Engineer: The target is a DUF1553 domain-containing protein from an unclassified Marseillevirus: MSVEFGSFNELSRCLRSKATSELSSNVIRAVAAKFANAKITSDAEATERLKEAFRQVSYVRNTNNLSNAEQDIVAGSLFECSKTQ

The starting antibody Fv, numbered sequentially along each chain, is: VH: QVQLQQSGPGLVKPSQTLSLTCGISGDSVNSDFIGNNWLRQSPSRGLEWLGRTYYFDRWQNDYAVSMKSRITINPDTSRNQFSLQLNSVTPEDTAVYYCARPAKVFFKGVLSGLSVWGRGTLVTVSS VL: QSVLTQPPSASGTPGQRVTISCSGSSSNIGSSFVNWYQQVPGKPPKLLIYYNSNRPSGVSDRFSGSKSGTSASLAISGLQSEDEADYYCEARDSKNDENVFGGGTKLTVL

Predicted structure:
């Protein structure tokens, strides 16, 4: 079983749609960059990409990690924008 | 299969601290992004989320606004459990208390939805 | 009372479709995902719907969820006597950074 994601632009549009404007463009781009064109075959791989995305957001914002609300929205939006094979 | 086992006293006196523990089997308390949640339910207030703790790079805490001044949720990785402490209880804190967790992070899993629940512990705060 | 507003009760007869509404605000339902829980008396809540419209493994496809604006809806088709339970909606509130529940809806199957 695998989960796939579209291109950077496709994923960015989907994330923006699912997150209903609660995520800034910087967050959406950081998340999309870590998942674009990915084919993910395990929960461990998915978890590591999610960690990298959250860390990239913290780096870009030069602050703490995403809020708990933002983390929930990112995770849910990614789930909704994935394709299961 | 993940299961949760709750323990703790069912009777607490006003002004004391309510303490409950939730043991986890089938997964680790520090599984990344998996919230270790406490909730309660009473006839007058229904179902209430109290807070959670979860691990991402470090332990994160997340408490209901109404509870922040009185609540602590702590993980214990050596015992694979997490606890609730609620200070200065009153009879309004009488409720059935639940621990709950999401089952998985991402694939077929629920990241924020609580799919695994303890059986509940009735805690009575008697004057 | 509860941050999310649900009707206190709903009813239907076997085979009918019933819907349960959940009303919130732009800071919760409008900005996050809605989860639904079923609770049979004497048992803990059971996750029924997550991320607005997804069903966990083992939940009948008779249950469906949807969200529009600041409101969400749970639909139960082909109503059965075992559907008699309390139903709760849940969302994350981004203003207060906390999870919030509806007051619950008691569904009676006639």
């Amino acid at each position: 079983m695998s989960v796939e994601f579209g291109s950077f632009n496709e994923l960015s549009r989907c994330l923006r749609s699912k997150a209903t404007s609660e995520l800034s463009s910087n967050v959406i781009r950081a998340v999309a960059a870590k998942f674009a064109n990915a084919k993910i075959t395990s929960d461990a791989e998915a978890t590591e990409r999610l960690k990298e995305a959250f860390r990239q957001v913290s780096y870009v914002r030069n602050t703490n990690n995403l809020s708990n609300a933002e983390q929930d929205i990112v995770a849910g939006s990614l789930f909704e924008c994935s394709k299961t094979q | 299969q993940v299961q949760l086992q709750q323990s703790g006293p069912g009777l607490v006196k006003p002004s004391q601290t309510l303490s409950l523990t939730c043991g986890i089997s089938g997964d680790s308390v520090n599984s990344d992004f998996i919230g270790n949640n406490w909730l309660r339910q009473s006839p007058s207030r229904g179902l209430e989320w109290l807070g959670r703790t979860y691990y991402f790079d470090r332990w994160q805490n997340d408490y209901a606004v109404s509870m922040k001044s009185r609540i602590t949720i702590n993980p214990d990785t050596s015992r694979n459990q997490f606890s609730l402490q609620l200070n200065s209880v009153t009879p309004e804190d009488t409720a059935v208390y639940y621990c709950a967790r999401p089952a998985k992070v991402f694939f077929k899993g629920v990241l924020s939805g609580l799919s695994v629940w303890g059986r509940g512990t009735l805690v009575t705060v008697s004057s | 009372q509860s941050v999310l507003t649900q009707p206190p009760s709903a009813s239907g007869t076997p085979g009918q479709r019933v819907t349960i509404s959940c009303s919130g605000s732009s800071s919760n339902i409008g900005s996050s995902f809605v989860n639904w829980y079923q609770q049979v008396p004497g048992k803990p809540p059971k996750l029924l719907i997550y991320y607005n419209s997804n069903r966990p493994s083992g939940v009948s496809d008779r249950f469906s969820g949807s969200k529009s604006g600041t409101s969400a809806s749970l639909a139960i088709s082909g109503l059965q006597s075992e559907d008699e339970a309390d139903y709760y909606c849940e969302a994350r509130d981004s203003k207060n950074d906390e999870n919030v529940f509806g007051g619950g809806t008691k569904l009676t199957v006639l």

Analyst: All structures and binding effects described here come from computational prediction, not laboratory measurement.

Engineer: What is the net effect on binding of VH Phe106→Met with VL Phe33→Ile?

Analyst: A large predicted loss. In the parent sequence, VH Phe106 rests against target Ala46 and Leu78, and VL Phe33 against target Ile73 and Gly76. The variant has no reliable pose. Flat rings may suit these helical surfaces better, but neither swap can be blamed individually.

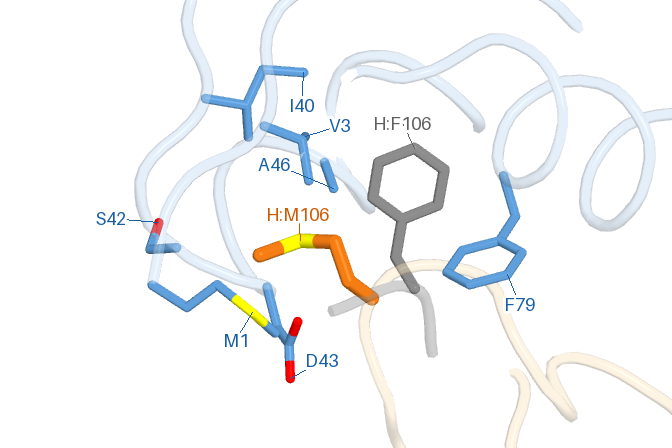
VH Phe106→Met, with the old side chain gray and the new one orange, near target Val3, Ala46 and Phe79 in blue. Throughout, dashed lines are the polar contacts of just the one model drawn; a bond that most other predictions lack is treated as absent in the text.

Engineer: Is the variant with VH Asp57→Ser, VH Leu111→Ala and VL Ser31→Val stronger, weaker or unchanged?

Analyst: Weaker, as modelled. VH position 57 loses its salt bridge to target Arg55, VH position 111 shifts from target Ala75 to Asp72, and VL position 31 stays against target Glu22. Losing a charge pair or hydrophobic bulk could be responsible.

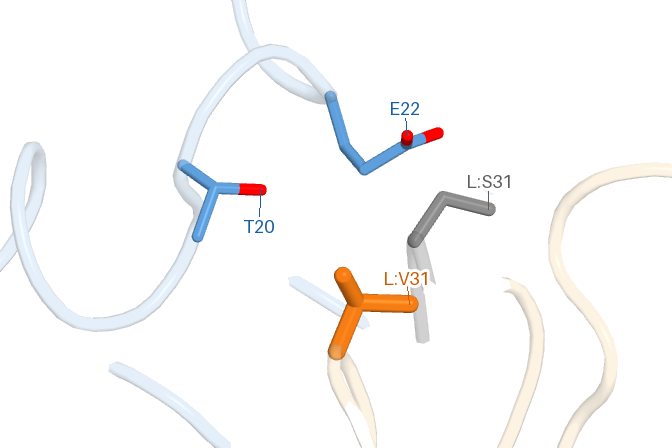
VL Ser31→Val beside target Thr20 and Glu22.

Engineer: With VH Phe56→Arg and VL Tyr50→Gly, does the antibody bind less or more avidly?

Analyst: Far less avidly, the prediction says. VH Phe56 lies against target Lys51, Phe54 and Asn65, while VL Tyr50 grazes target Phe79. The variant cannot be placed with confidence. Arginine may be repelled by target Lys51 and Arg55, and glycine may loosen the VL framework.

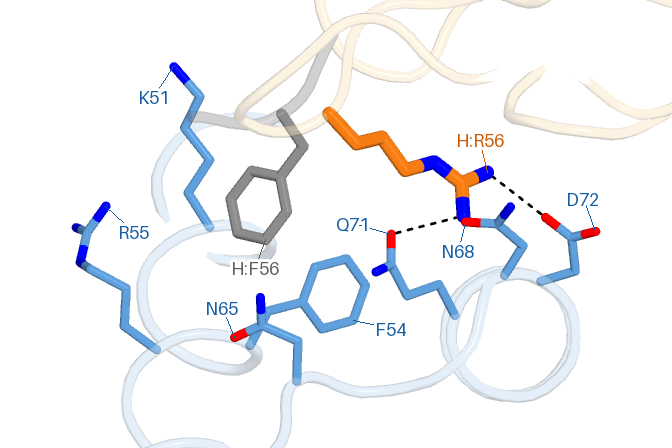
VH Phe56→Arg near target Lys51, Phe54 and Arg55.

Engineer: What is the net effect of VH Lys108→Phe, VL Ser31→Ala and VL Ser94→Thr?

Analyst: A predicted gain in binding, so this becomes the parent sequence. VH Lys108 has no lasting contact, whereas phenylalanine reaches target Ala46. VL Ser94 only brushes the target, whereas threonine hydrogen-bonds to target Glu22 and meets Ala69 and Ile73. VL Ala31 retains contact with target Glu22, and VL Arg92 gains a salt bridge to target Asp72. Added nonpolar contact plausibly helps, though no single swap can take the credit.

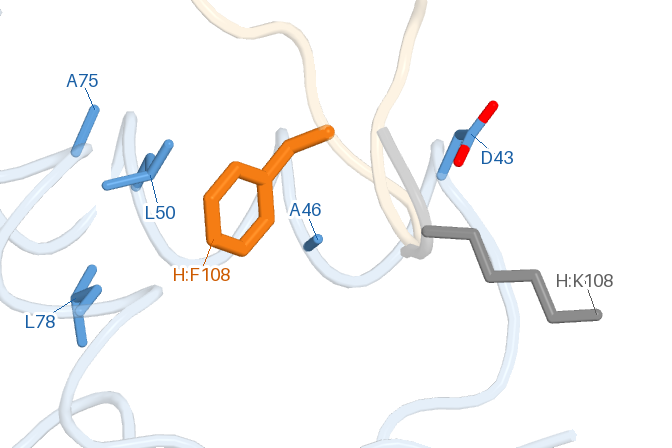
VH Lys108→Phe near target Ala46, Leu50 and Leu78, with the old binder laid onto the new pose.

Engineer: Sort VH Leu111→Phe: stronger binder, weaker binder or no change?

Analyst: Stronger, by prediction, and it joins the parent sequence. Both side chains sit against target Asp72, so the contacts do not explain the gain. The larger ring may fill the space better.

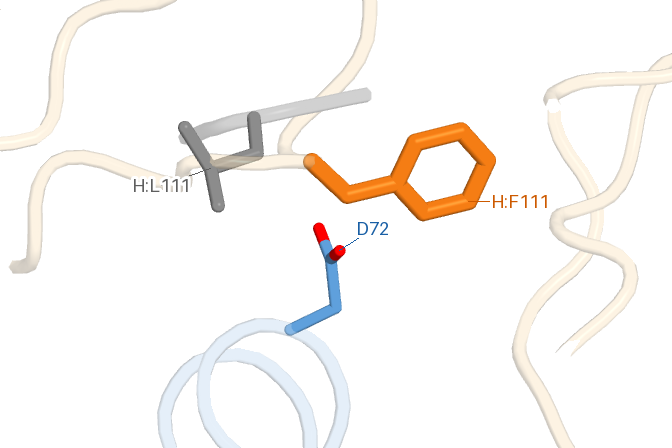
VH Leu111→Phe beside target Asp72.

Engineer: Does the VH Phe107→Leu variant bind less or more avidly than the parent sequence?

Analyst: About equally, as modelled, and phenylalanine stays. The ring touches target Val3, Phe5, Ala46 and Phe79. Leucine keeps Val3 and Ala46, adding Ile40 and a backbone hydrogen bond to target Asp43, apparently an even trade.

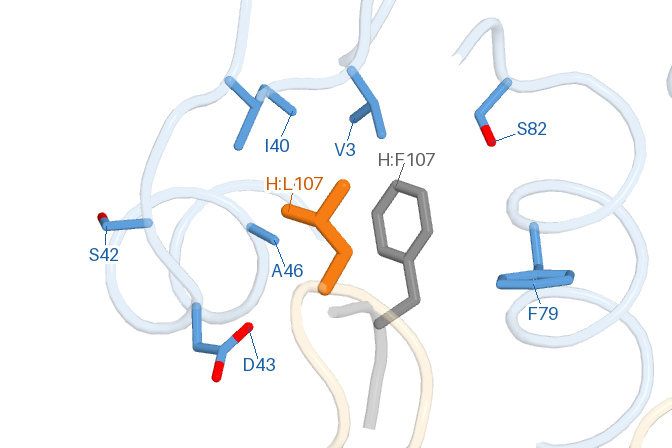
VH Phe107→Leu among target Val3, Ile40, Asp43 and Ala46.

Engineer: What net effect do VH Phe56→Ala and VL Phe33→Gln have?

Analyst: A large computed loss in binding. VH position 56 lets go of target Lys51 and Phe54. VL position 33 keeps target Gly76 but loses Ile73 and Glu80, and VL Asn54 loses its hydrogen bond to that glutamate. Removing either ring, or both, could account for it.

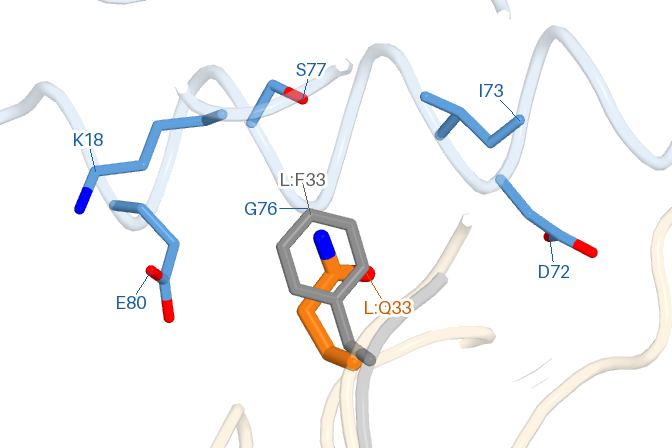
VL Phe33→Gln near target Ile73, Gly76 and Glu80.

Engineer: Where does VL Tyr51→Phe fall: stronger, weaker or unchanged?

Analyst: It is predicted to be weaker. Either ring covers target Gly76 and Phe79, but in the variant VL Phe33 loses target Ile73. The hydroxyl has no evident partner, so its contribution may be indirect.

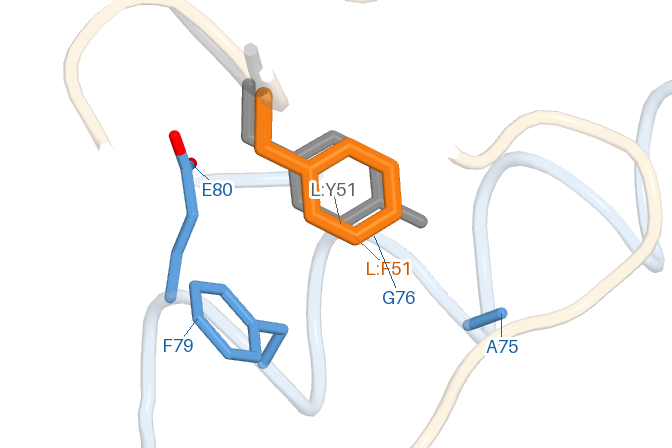
VL Tyr51→Phe beside target Gly76 and Phe79.

Engineer: And does the VL Tyr51→Met variant bind less or more avidly?

Analyst: Much less avidly, in the model. Methionine keeps target Gly76 and Phe79 and even adds Glu80. Across the interface, however, VH Asp32 stops nestling against target Lys51, and VH Phe33 loses target Thr47 and Lys51. Tyrosine may help set the angle of the whole Fv.

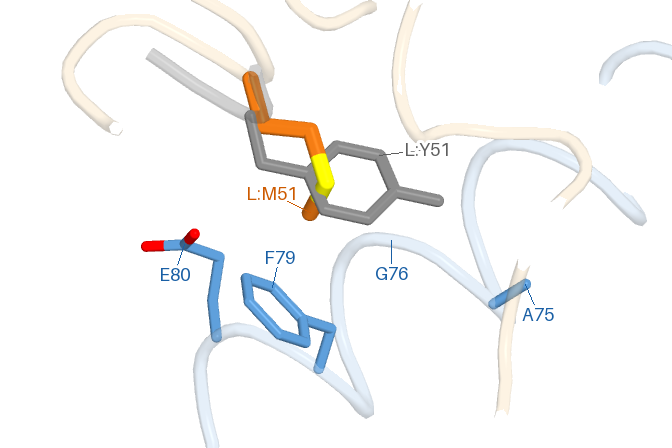
VL Tyr51→Met beside target Gly76, Phe79 and Glu80.

Engineer: What is the net result of VH Phe56→Tyr with VH Lys104→Arg?

Analyst: A predicted gain in binding, and both enter the parent sequence. Tyrosine preserves the ring's contacts with target Lys51 and Phe54, while arginine, like lysine, only skims target Asp43. VL Arg92 settles against target Asp72, but the salt bridge from VH Asp57 to target Arg55 disappears, as does a backbone hydrogen bond between VH Asn61 and target Asn68. These contacts leave the cause unclear.

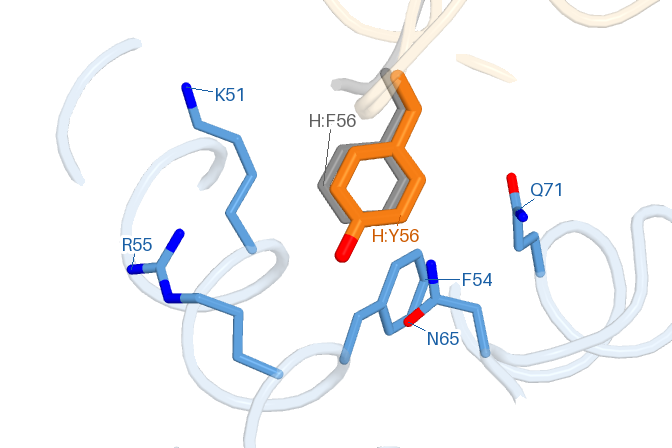
VH Phe56→Tyr near target Lys51, Phe54 and Arg55.

Engineer: Which bin takes VH Asn36→Trp with VH Phe107→Leu: stronger, weaker or no change?

Analyst: Weaker, as computed. VH Phe107 now spans target Met1 to Val3 and Thr41 to Asp43, while leucine reaches only target Val3 and Ala46. Neither residue at VH position 36 holds a target contact. Leucine alone is neutral in an earlier parent sequence, so tryptophan may be crowding the antibody's own structure, though the changed background leaves that uncertain.

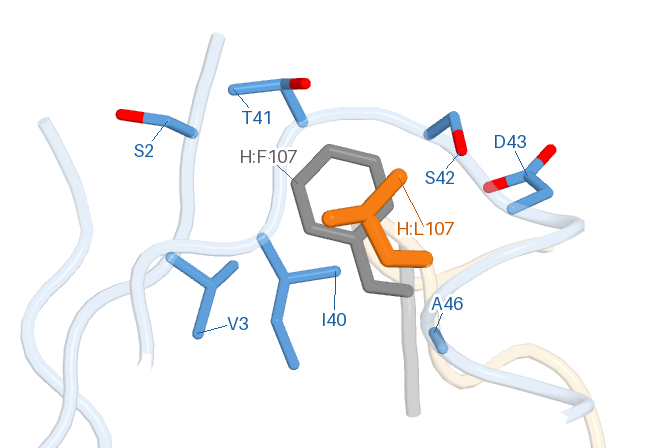
VH Phe107→Leu among target Val3, Thr41, Asp43 and Ala46.

Engineer: Is binding less or more avid with VH Phe33→Ser, VH Phe107→His and VL Tyr50→Val?

Analyst: Far less avid, by prediction. In the parent sequence, VH Phe33 covers target Thr47, Leu50, Lys51 and Phe54, VH Phe107 lies on the target's loops, and VL Tyr50 meets target Phe79. No dependable pose emerges for the variant, perhaps because so much hydrophobic surface goes at once.

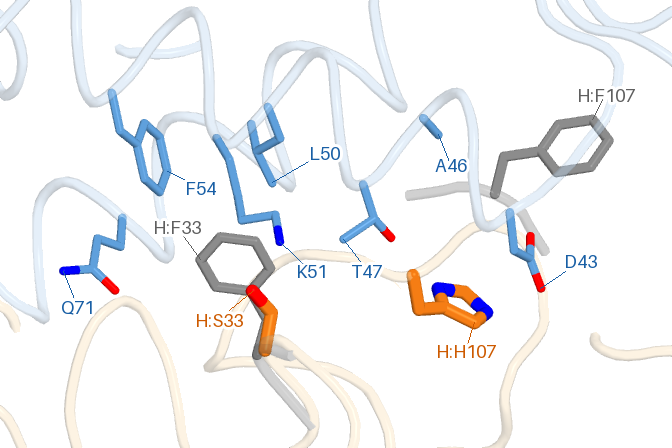
VH Phe107→His and VH Phe33→Ser, laid onto the earlier design's pose, near target Asp43, Thr47, Leu50 and Phe54.

Engineer: What is the net effect of VH Arg52→Gly alone?

Analyst: A modelled loss in binding. Arginine forms a salt bridge with target Asp72, which glycine cannot replace. VL Arg92 also loses its bridge to that aspartate, and VL Thr94 slips off target Ile73, suggesting that one charge pair steadies its neighbours.

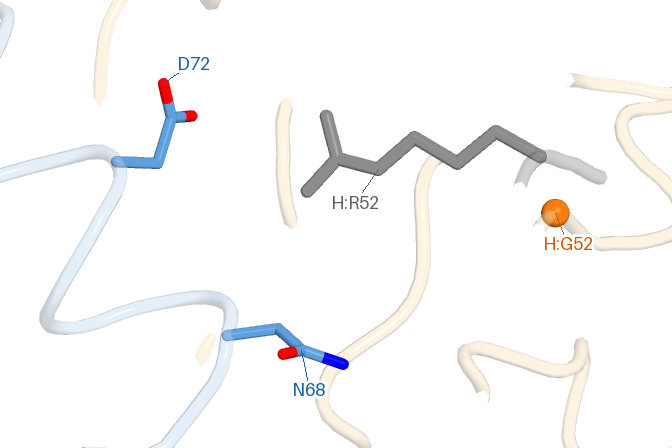
VH Arg52→Gly near target Asn68 and Asp72.

Engineer: Sort the combination of VH Arg52→Asn, VL Tyr51→Arg and VL Asp97→His: stronger, weaker or unchanged?

Analyst: Much weaker, the model predicts. The swaps replace the salt-bridge partner of target Asp72, the ring over target Gly76 and Phe79, and a hydrogen-bond partner of the target Ala69 backbone. Without a trustworthy pose, the new contacts are unknown.

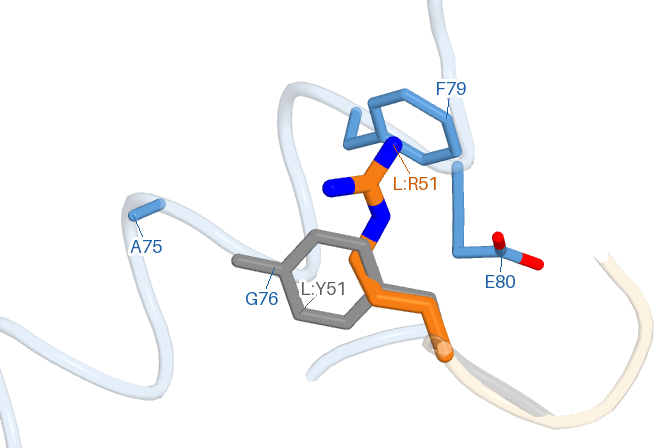
VL Tyr51→Arg, laid onto the earlier design's pose, near target Gly76 and Phe79.

Engineer: Does a variant with VH Arg58→Ile, VL Tyr50→Leu and VL Asp97→Gly bind less or more avidly?

Analyst: Less avidly, as predicted. VH position 58 gives up a glancing contact with target Asn65, and VL position 50 still meets target Phe79. VL Gly97 loses the hydrogen bond to the target Ala69 backbone, a plausible cause that this variant does not isolate.

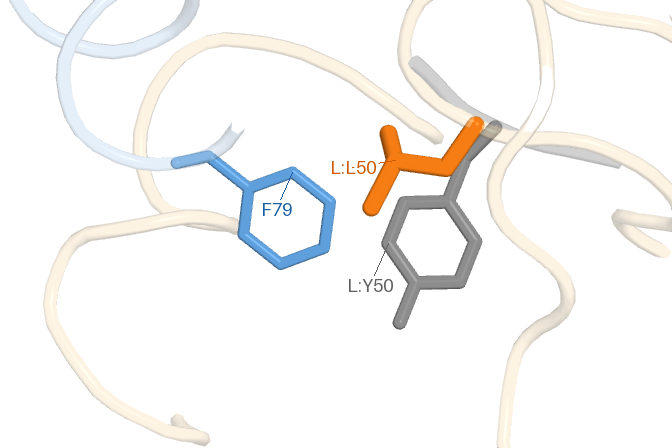
VL Tyr50→Leu beside target Phe79.

Engineer: Which design is best overall?

Analyst: The one carrying VH Phe56→Tyr, Lys104→Arg, Lys108→Phe and Leu111→Phe, with VL Ser31→Ala and Ser94→Thr. It is predicted to bind far better than the starting antibody: VH: QVQLQQSGPGLVKPSQTLSLTCGISGDSVNSDFIGNNWLRQSPSRGLEWLGRTYYYDRWQNDYAVSMKSRITINPDTSRNQFSLQLNSVTPEDTAVYYCARPARVFFFGVFSGLSVWGRGTLVTVSS VL: QSVLTQPPSASGTPGQRVTISCSGSSSNIGASFVNWYQQVPGKPPKLLIYYNSNRPSGVSDRFSGSKSGTSASLAISGLQSEDEADYYCEARDTKNDENVFGGGTKLTVL

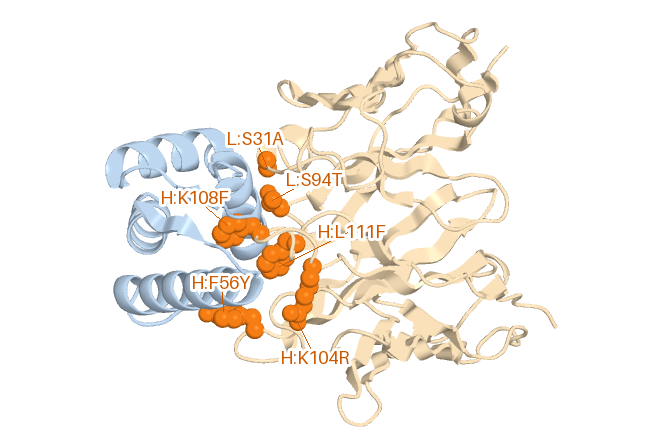
The final complex, with the target pale blue, the binder pale orange and the side chains that differ from the start as orange spheres.

Engineer: What does this target want from a binder?

Analyst: The predictions favor aromatic rings spread over its helices. VH Phe33 and Tyr56 cover the patch around target Lys51 and Phe54, VH Phe108 reaches target Phe5, Phe35, Ala46, Leu78 and Phe79, and VH Phe111 lies over target Gln71, Asp72 and Ala75. VL Phe33 and Tyr51 flank target Gly76, with tyrosine preferred at 51 even over phenylalanine. On the target's loops, VH position 107 suits phenylalanine and tolerates leucine in at least one background.

They also favor polar anchors: VH Arg52 and VL Arg92 pairing with target Asp72, VL Thr94 hydrogen-bonding to target Glu22, and VL Asp97 to the target Ala69 backbone. They argue against removing VH Arg52 or trading several interface rings for smaller, flexible or charged side chains, although most of those swaps are judged only in combination.